The starting design is a nanobody that sits against a bacterial antitoxin, touching it with all three of its binding loops, or CDRs. Every structure and outcome here is computed, with nothing measured at the bench.

The target: MAPGQGVKPMKWIEADPEHLGGKPRVTGTRISIAFLLESLGAGMTIPEIVGAYATLTEEAVRGALEELAHSKELAASG

The starting nanobody, numbered sequentially rather than by an antibody scheme: QVQLQESGGGLVQAGGSLRLSCAASGNADGLGRFGWYRQAPGKERELVASILFYTHTRYADSVKGRFTISRDNAKNTVYLQMNSLKPEDTAVYYCAAADVSSSKPRFRRPSGYDYWGQGTQVTVSS

Structure prediction before any mutation:
């Protein structure tokens, strides 16, 4: 899928329609955004999540959350 | 390509203990969550305990203080230590797991798990 087609550019969230059904994941990892959010909702802290999965960084997790929050606000105002 | 195999079930007297094991094999390196569920005849499958990654645990109210879930850091093996067993604990116990890539994790619902074992019977006699 060409960059930018129907999707806003995101640094920390990646969705590839040809893999995993296009479901979003943290860039450069196999961790789905859904799994990340459910882990946080279960009460895990960001350091705990990062410590459990070597390919994550706090920067990536916090960046993904900021990008989700921006997208949510835009969708809600539309 | 992930298989879950439970072991450690059996017949035990009330007040006794059992330790269940759930061994994950195949391409299991991405499993981020395990759960133990149980199902008594004629009842819905219910969550007993879950562990997220290696340390974040959750328990059904009916088993708090009696059961402990844990996960071996070096192996994809999860345990359920069951102490002070009661006849009400009689059920088939199932191990379940979800991959960190799952698009539908629901930590409190069976539908949020990608893989299930065949189950192991626990029977607690009075």
């Amino acid at each position: 899928m060409a960059p930018g087609q129907g999707v806003k550019p995101m640094k920390w969230i990646e969705a590839d329609p040809e893999h995993l059904g296009g479901k979003p994941r943290v860039t450069g990892t196999r961790i789905s955004i859904a799994f990340l959010l459910e882990s946080l909702g279960a009460g895990m802290t960001i350091p705990e999540i990062v410590g459990a999965y070597a390919t994550l960084t706090e920067e990536a997790v916090r960046g993904a959350l900021e990008e989700l929050a921006h997208s949510k606000e835009l969708a809600a105002s539309g | 390509q992930v298989q879950l195999q439970e072991s450690g079930g059996g017949l035990v007297q009330a007040g006794g203990s059992l330790r269940l094991s759930c061994a994950a094999s195949g391409n299991a390196d991405g499993l981020g969550r395990f759960g133990w569920y149980r199902q008594a005849p004629g009842k819905e499958r219910e969550l007993v305990a879950s562990i997220l990654f290696y340390t974040h645990t959750r328990y059904a109210d009916s088993v708090k203080g009696r059961f402990t879930i844990s996960r071996d850091n070096a192996k994809n093996t999860v345990y359920l230590q069951m102490n002070s067993l009661k006849p009400e604990d009689t059920a088939v116990y199932y191990c379940a797991a979800a991959d960190v890539s799952s698009s539908k994790p629901r930590f409190r619902r069976p539908s949020g798990y990608d893989y299930w074992g065949q189950g192991t019977q626990v029977t607690v006699s009075s």

The binder's Arg33, Leu52, Phe53, Val100 and Pro105 gather around Phe35, on a target helix. CDR2 also covers target Met44, while CDR3 follows the target loop from Arg30 to Ser32. Each variant is compared with the working design, the best so far.

Does serine in place of the binder's Gly32 compromise binding? Yes, severely, in the prediction. This CDR1 glycine only grazes target Phe35, yet the variant has no reliable pose. Perhaps the loop needs glycine's backbone freedom.

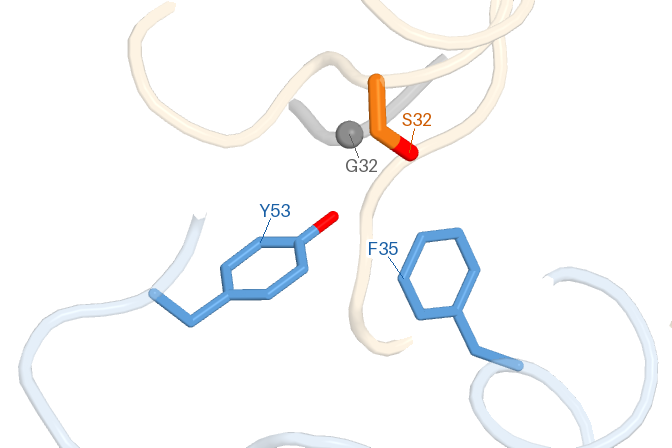
Serine in place of Gly32 near target Phe35 and Tyr53, with the old residue gray, the new orange and the target blue. These views use one predicted model apiece and draw its polar contacts as dashes; the text counts only contacts that most of the models share.

Does leucine in place of Val100 leave binding intact? No, predicted binding is badly impaired. In CDR3, valine nestles against target Ile31, Phe35 and Tyr53 and shares a backbone hydrogen bond with Ser32. Leucine yields no convincing complex, suggesting that this hydrophobic spot is particular about shape.

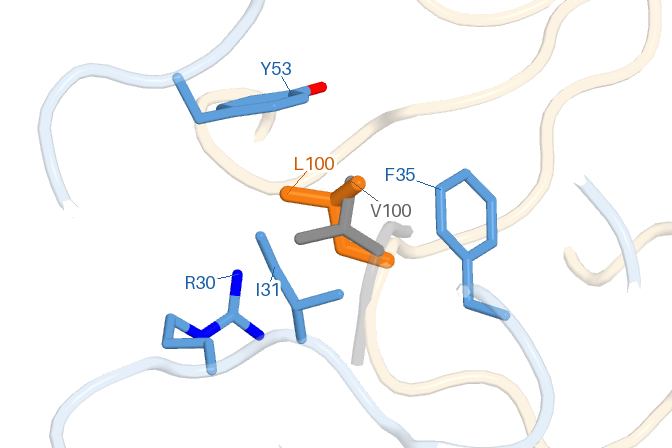
Leucine in place of Val100, with target Arg30, Ile31, Phe35 and Tyr53.

True or false: isoleucine in place of Phe53, asparagine in place of His56 and glycine in place of Val100 would outperform the working design. False, they are predicted to do far worse. Phe53 lay against target Phe35, Met44 and Ala52, His56 hydrogen-bonded to the backbone of target Ala42, and Val100 supplied hydrophobic packing. The pose becomes uncertain, and no single mutation can be blamed.

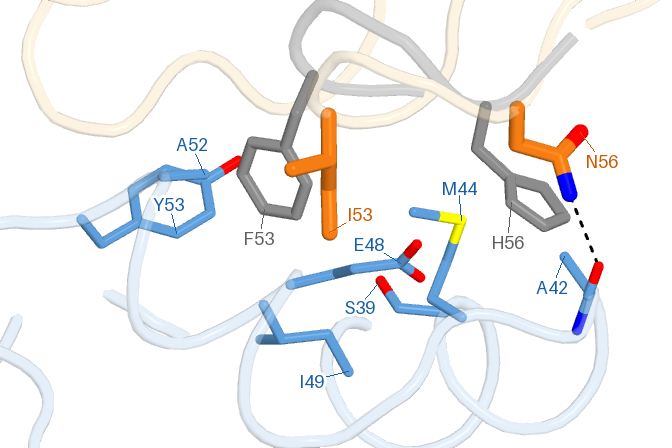
Isoleucine and asparagine in place of Phe53 and His56, near target Ala42, Met44 and Ala52.

If the binder carried tyrosine in place of Asp99, would binding get stronger? No, it is expected to weaken sharply. This CDR3 aspartate forms a salt bridge with target Arg30. Neutral tyrosine cannot, which may be why no dependable pose emerges.

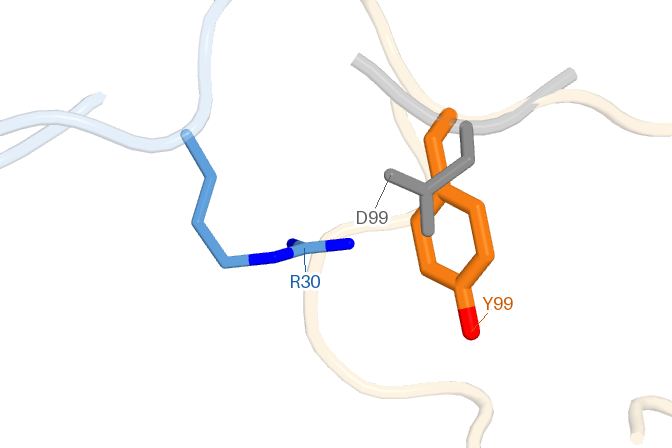
Tyrosine in place of Asp99, overlaid on the earlier pose beside target Arg30.

True or false: with valine in place of Ala98, the nanobody binds less tightly. True, much less, as modelled. This CDR3 alanine just brushes target Phe35, and the variant cannot be placed with confidence. That faint contact doesn't explain the drop.

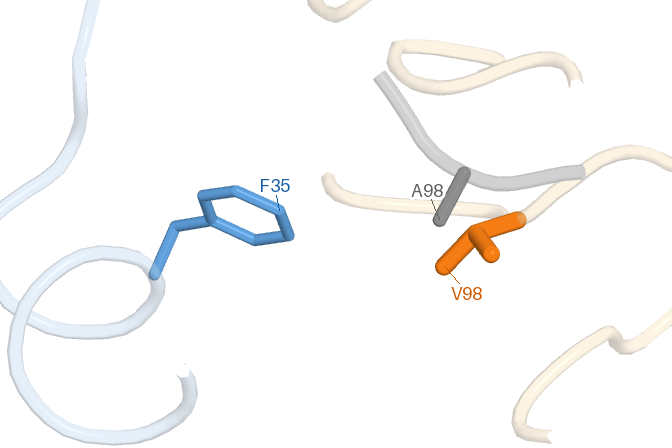
Valine in place of Ala98, beside target Phe35.

What happens with leucine in place of Gly32? Predicted binding gets weaker. Glycine's glancing contact with target Phe35 gives way to an uncertain pose. Serine cost more despite being smaller, so bulk alone seems a poor explanation.

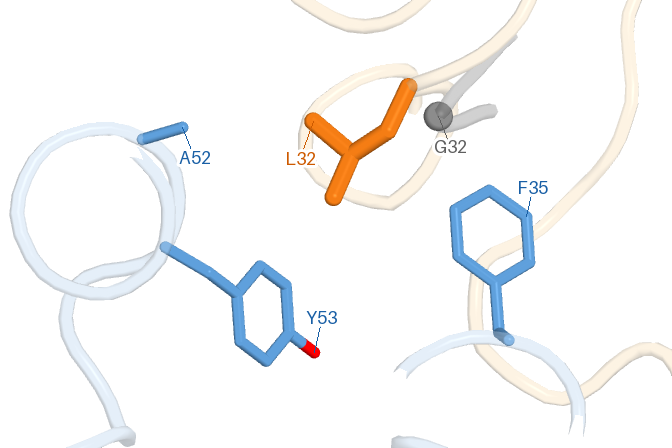
Leucine in place of Gly32, with target Phe35, Ala52 and Tyr53.

Does methionine in place of Phe107 compromise binding? No, the prediction roughly matches the working design. The CDR3 ring rested on target Glu38 and Ser39, whereas methionine keeps only Glu38. Binder residues 106 and 107 gain backbone hydrogen bonds to that glutamate, while Pro105 loses its packing on target Ala34 and Glu38. The changes plausibly cancel.

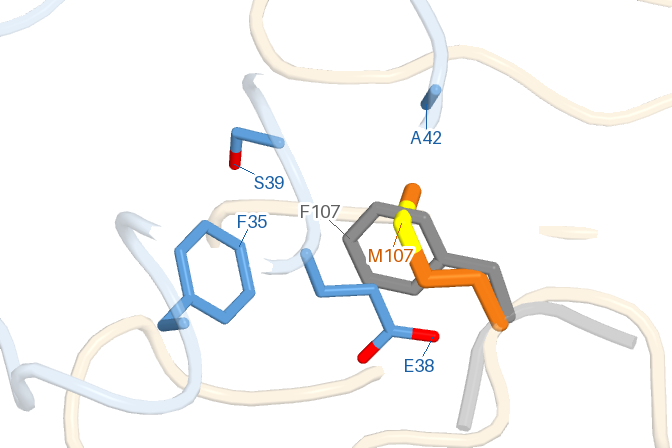
Methionine in place of Phe107, with target Phe35, Glu38, Ser39 and Ala42.

Does lysine in place of Arg109 leave binding intact? Yes, computed binding is essentially untouched. The mutation preserves the positive charge at a CDR3 position where neither residue steadily engages the target.

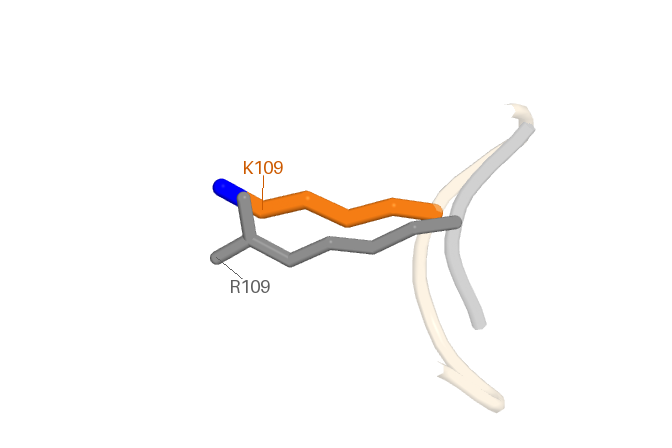
Lysine in place of Arg109, with no target residue near enough to draw.

True or false: phenylalanine in place of Leu52 would outperform the working design. False, the prediction is about a tie. Both side chains reach target Ser39 and Met44 from CDR2, but the ring trades Phe35 for Ala42, apparently an even exchange of nonpolar contact.

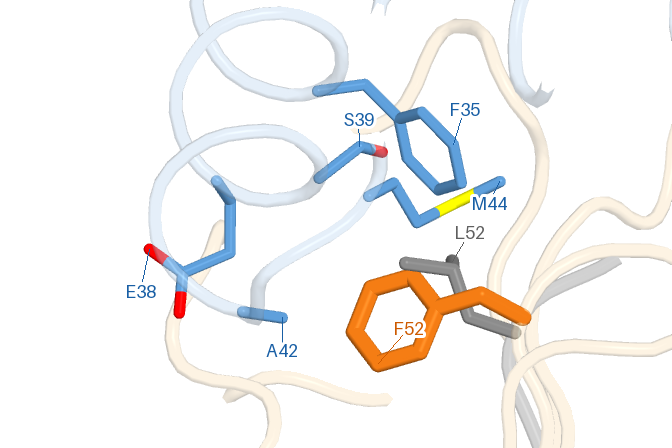
Phenylalanine in place of Leu52, near target Phe35, Ser39, Ala42 and Met44.

If the binder carried methionine in place of Pro105, would binding strengthen? No, it is expected to stay about the same. This CDR3 proline spans target Ala34, Phe35 and Glu38, while methionine meets only Ala34, so some of that packing seems dispensable. The starting sequence remains the working design.

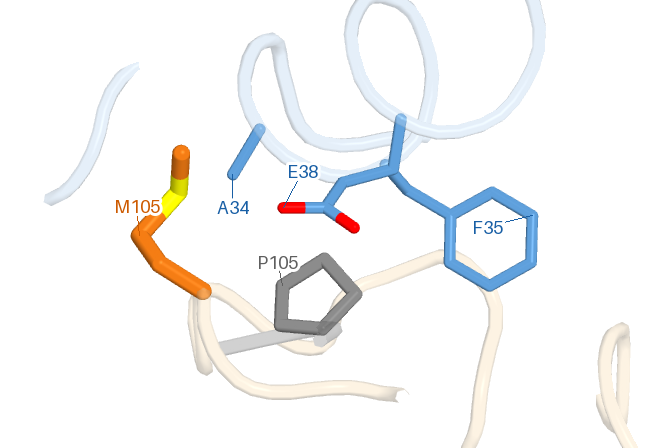
Methionine in place of Pro105, with target Ala34, Phe35 and Glu38.

True or false: with glycine in place of Phe53, the nanobody binds less tightly. False, it is predicted to bind more tightly, and becomes the working design. The ring's contacts with target Phe35, Met44 and Ala52 disappear. In return, the backbones of binder Gly53 and Gly32 hydrogen-bond to target Tyr53, and binder Tyr54 settles on target Ala52. Removing the ring probably lets both loops approach the target's tyrosine.

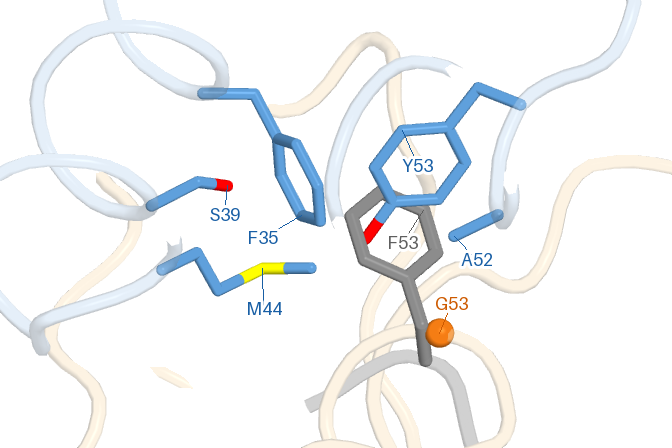
Glycine in place of Phe53, near target Phe35, Met44, Ala52 and Tyr53.

What happens with isoleucine in place of Leu52? Modelled binding gets weaker. Leucine touched target Phe35, Ser39 and Met44, but isoleucine retains only Met44, and binder Pro105 loses target Ala34 and Phe35. Branching closer to the backbone may fit less well in these surroundings.

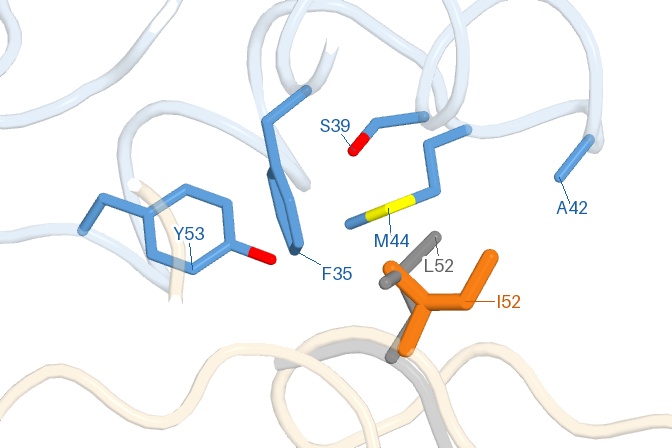
Isoleucine in place of Leu52, near target Phe35, Ser39 and Met44.

Do alanine in place of Arg33, isoleucine in place of Leu52 and serine in place of Thr55 together compromise binding? No, they improve the prediction, and all three are carried forward. In CDR1, Arg33 had come to merely skim target Phe35, whereas alanine packs against it. Ile52 again holds only target Met44, position 55 has no lasting contact either way, and Phe107 loses target Ala42. Since isoleucine alone hurt, one or both companions presumably compensate, perhaps because small, nonpolar alanine suits the aromatic surface.

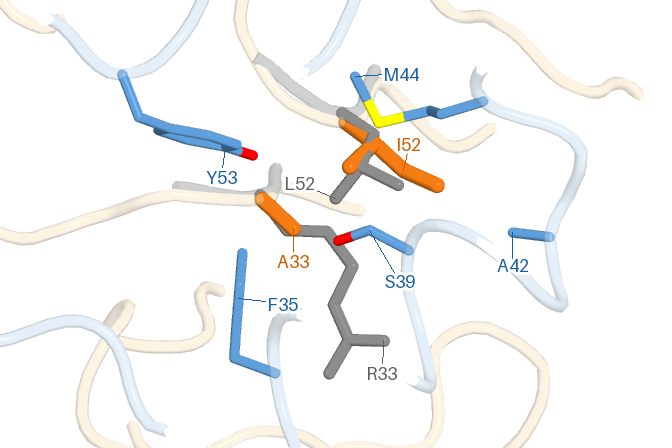
Isoleucine and alanine in place of Leu52 and Arg33, near target Phe35, Ser39 and Met44.

Does tyrosine in place of Arg108 leave binding intact? Yes, predicted binding hardly moves. This CDR3 arginine had no steady partner, and tyrosine reaches target Ala42. That contact appears to add little, and the mutation is not kept.

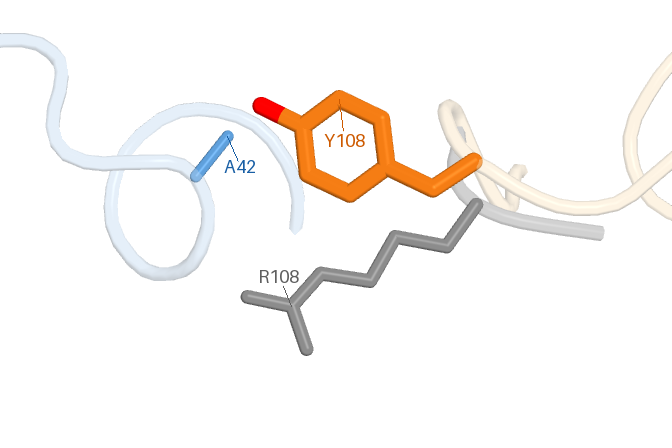
Tyrosine in place of Arg108, beside target Ala42.

True or false: phenylalanine in place of Ala98, lysine in place of Ser102 and tryptophan in place of Phe107 would outperform the working design. False, computed binding falls far short. Ala98 grazed target Phe35, Ser102 made a backbone hydrogen bond to target Ser32, and Phe107 covered target Phe35, Glu38 and Ser39. No trustworthy pose remains. Three larger side chains may crowd CDR3, though their effects can't be separated.

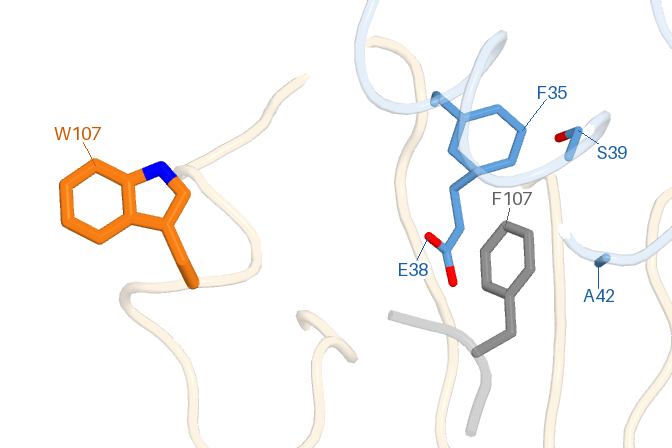
Tryptophan in place of Phe107, overlaid on the earlier pose with target Phe35, Glu38, Ser39 and Ala42.

If the binder carried aspartate in place of Gly32, threonine in place of Ile52 and phenylalanine in place of Pro105, would binding get stronger? No, it is predicted to weaken greatly. The old residues met target Tyr53, Met44 and the Phe35 helix, respectively, and the variant's placement is unclear. Added charge, lost hydrophobic surface or a loop loosened without proline could each contribute.

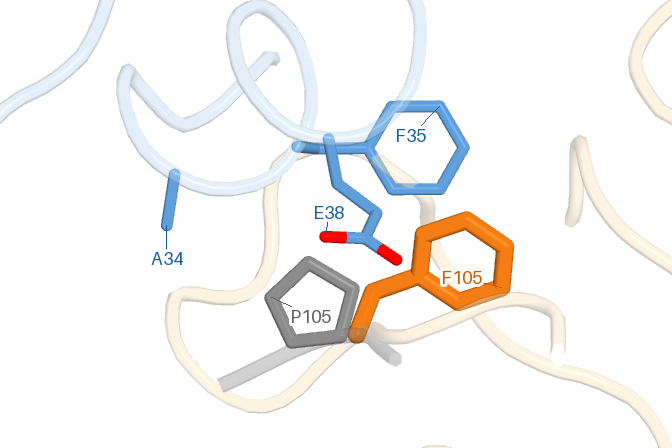
Phenylalanine in place of Pro105, overlaid on the earlier pose with target Ala34, Phe35 and Glu38.

True or false: with isoleucine in place of Ala98, the nanobody binds less tightly. False, modelled binding tightens, and the mutation joins the working design. Isoleucine presses against target Phe35, which alanine scarcely reached, and binder Phe107 regains target Ala42. Better hydrophobic filling is a plausible reason. But similar valine did badly in the starting design, so the benefit may depend on isoleucine's extra reach or on the intervening mutations.

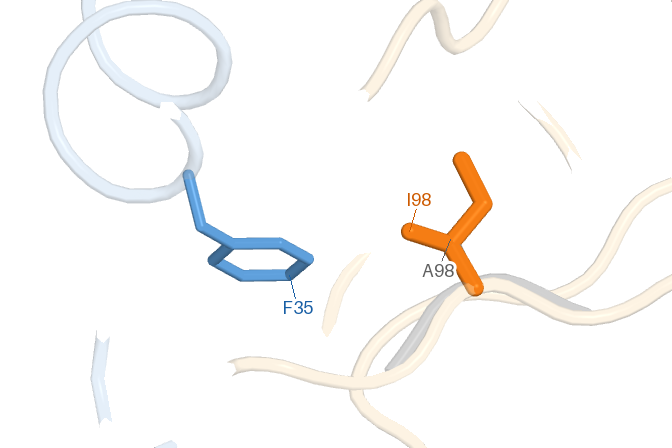
Isoleucine in place of Ala98, beside target Phe35.

What happens with leucine in place of Tyr54? Predicted binding is roughly unchanged, so tyrosine stays. This CDR2 residue now only brushes target Ala52, as does leucine, suggesting that little depends on the ring.

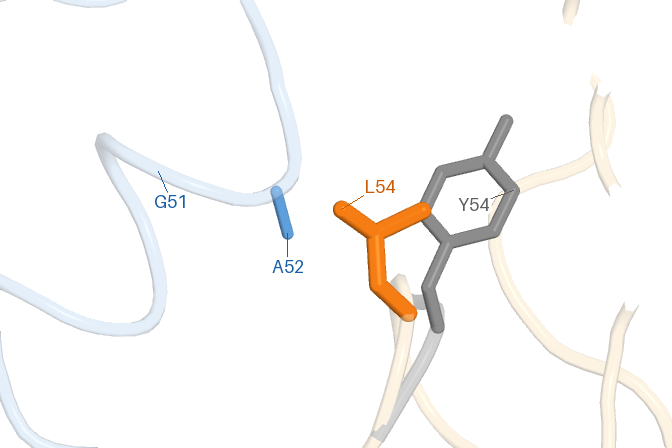
Leucine in place of Tyr54, with target Gly51 and Ala52.

Do serine in place of Gly32, leucine in place of Ile98 and isoleucine in place of Arg106 compromise binding? Yes, the predicted loss is large. Gly32 hydrogen-bonded to target Tyr53, Ile98 leaned on target Phe35, and Arg106 lightly touched target Glu38. The variant has no credible pose. Serine is a suspect, having hurt alone earlier, but the other mutations may share the blame.

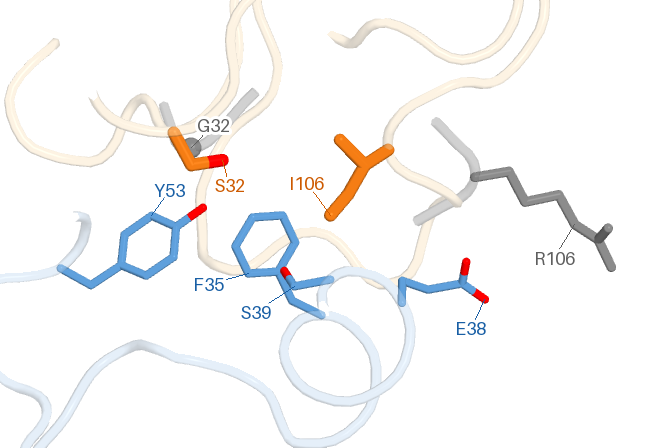
Serine and isoleucine in place of Gly32 and Arg106, with target Phe35, Glu38, Ser39 and Tyr53.

The best design overall therefore carries Ala33, Ile52, Gly53, Ser55 and Ile98. Its interface is confidently modelled, and its predicted binding is far better than at the start.

Its sequence: QVQLQESGGGLVQAGGSLRLSCAASGNADGLGAFGWYRQAPGKERELVASIIGYSHTRYADSVKGRFTISRDNAKNTVYLQMNSLKPEDTAVYYCAAIDVSSSKPRFRRPSGYDYWGQGTQVTVSS

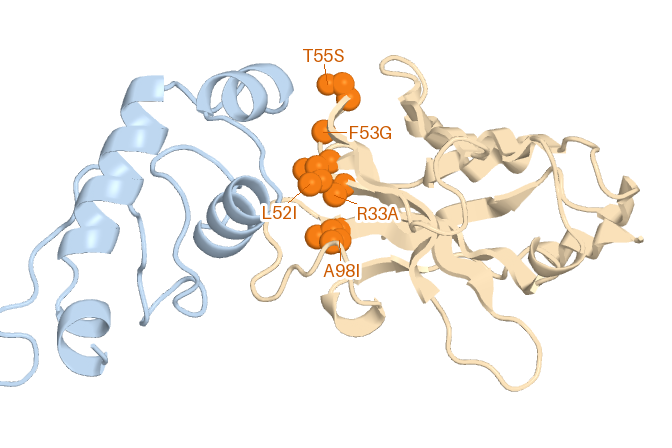
The final complex, with the target pale blue, the binder pale orange and the changed side chains as orange spheres.

So what does this target want? The predictions favor a close-fitting nonpolar surround for its Phe35, supplied by binder Ala33, Ile98, Val100, Pro105 and Phe107, with methionine tolerated at either of the last two. They favor an acidic Asp99 facing target Arg30, and glycines at binder positions 32 and 53, whose backbones hydrogen-bond to target Tyr53. Binder Ile52 and His56 cover target Met44, while Val100 and Ser102 make backbone hydrogen bonds to target Ser32.

The same predictions argue against replacing Gly32, lengthening Val100 or giving up the salt bridge, and the mutations tried at peripheral positions 54, 108 and 109 offer little. At binder positions 52 and 98 they favor hydrophobic side chains, but the choice is best judged alongside the neighboring residues.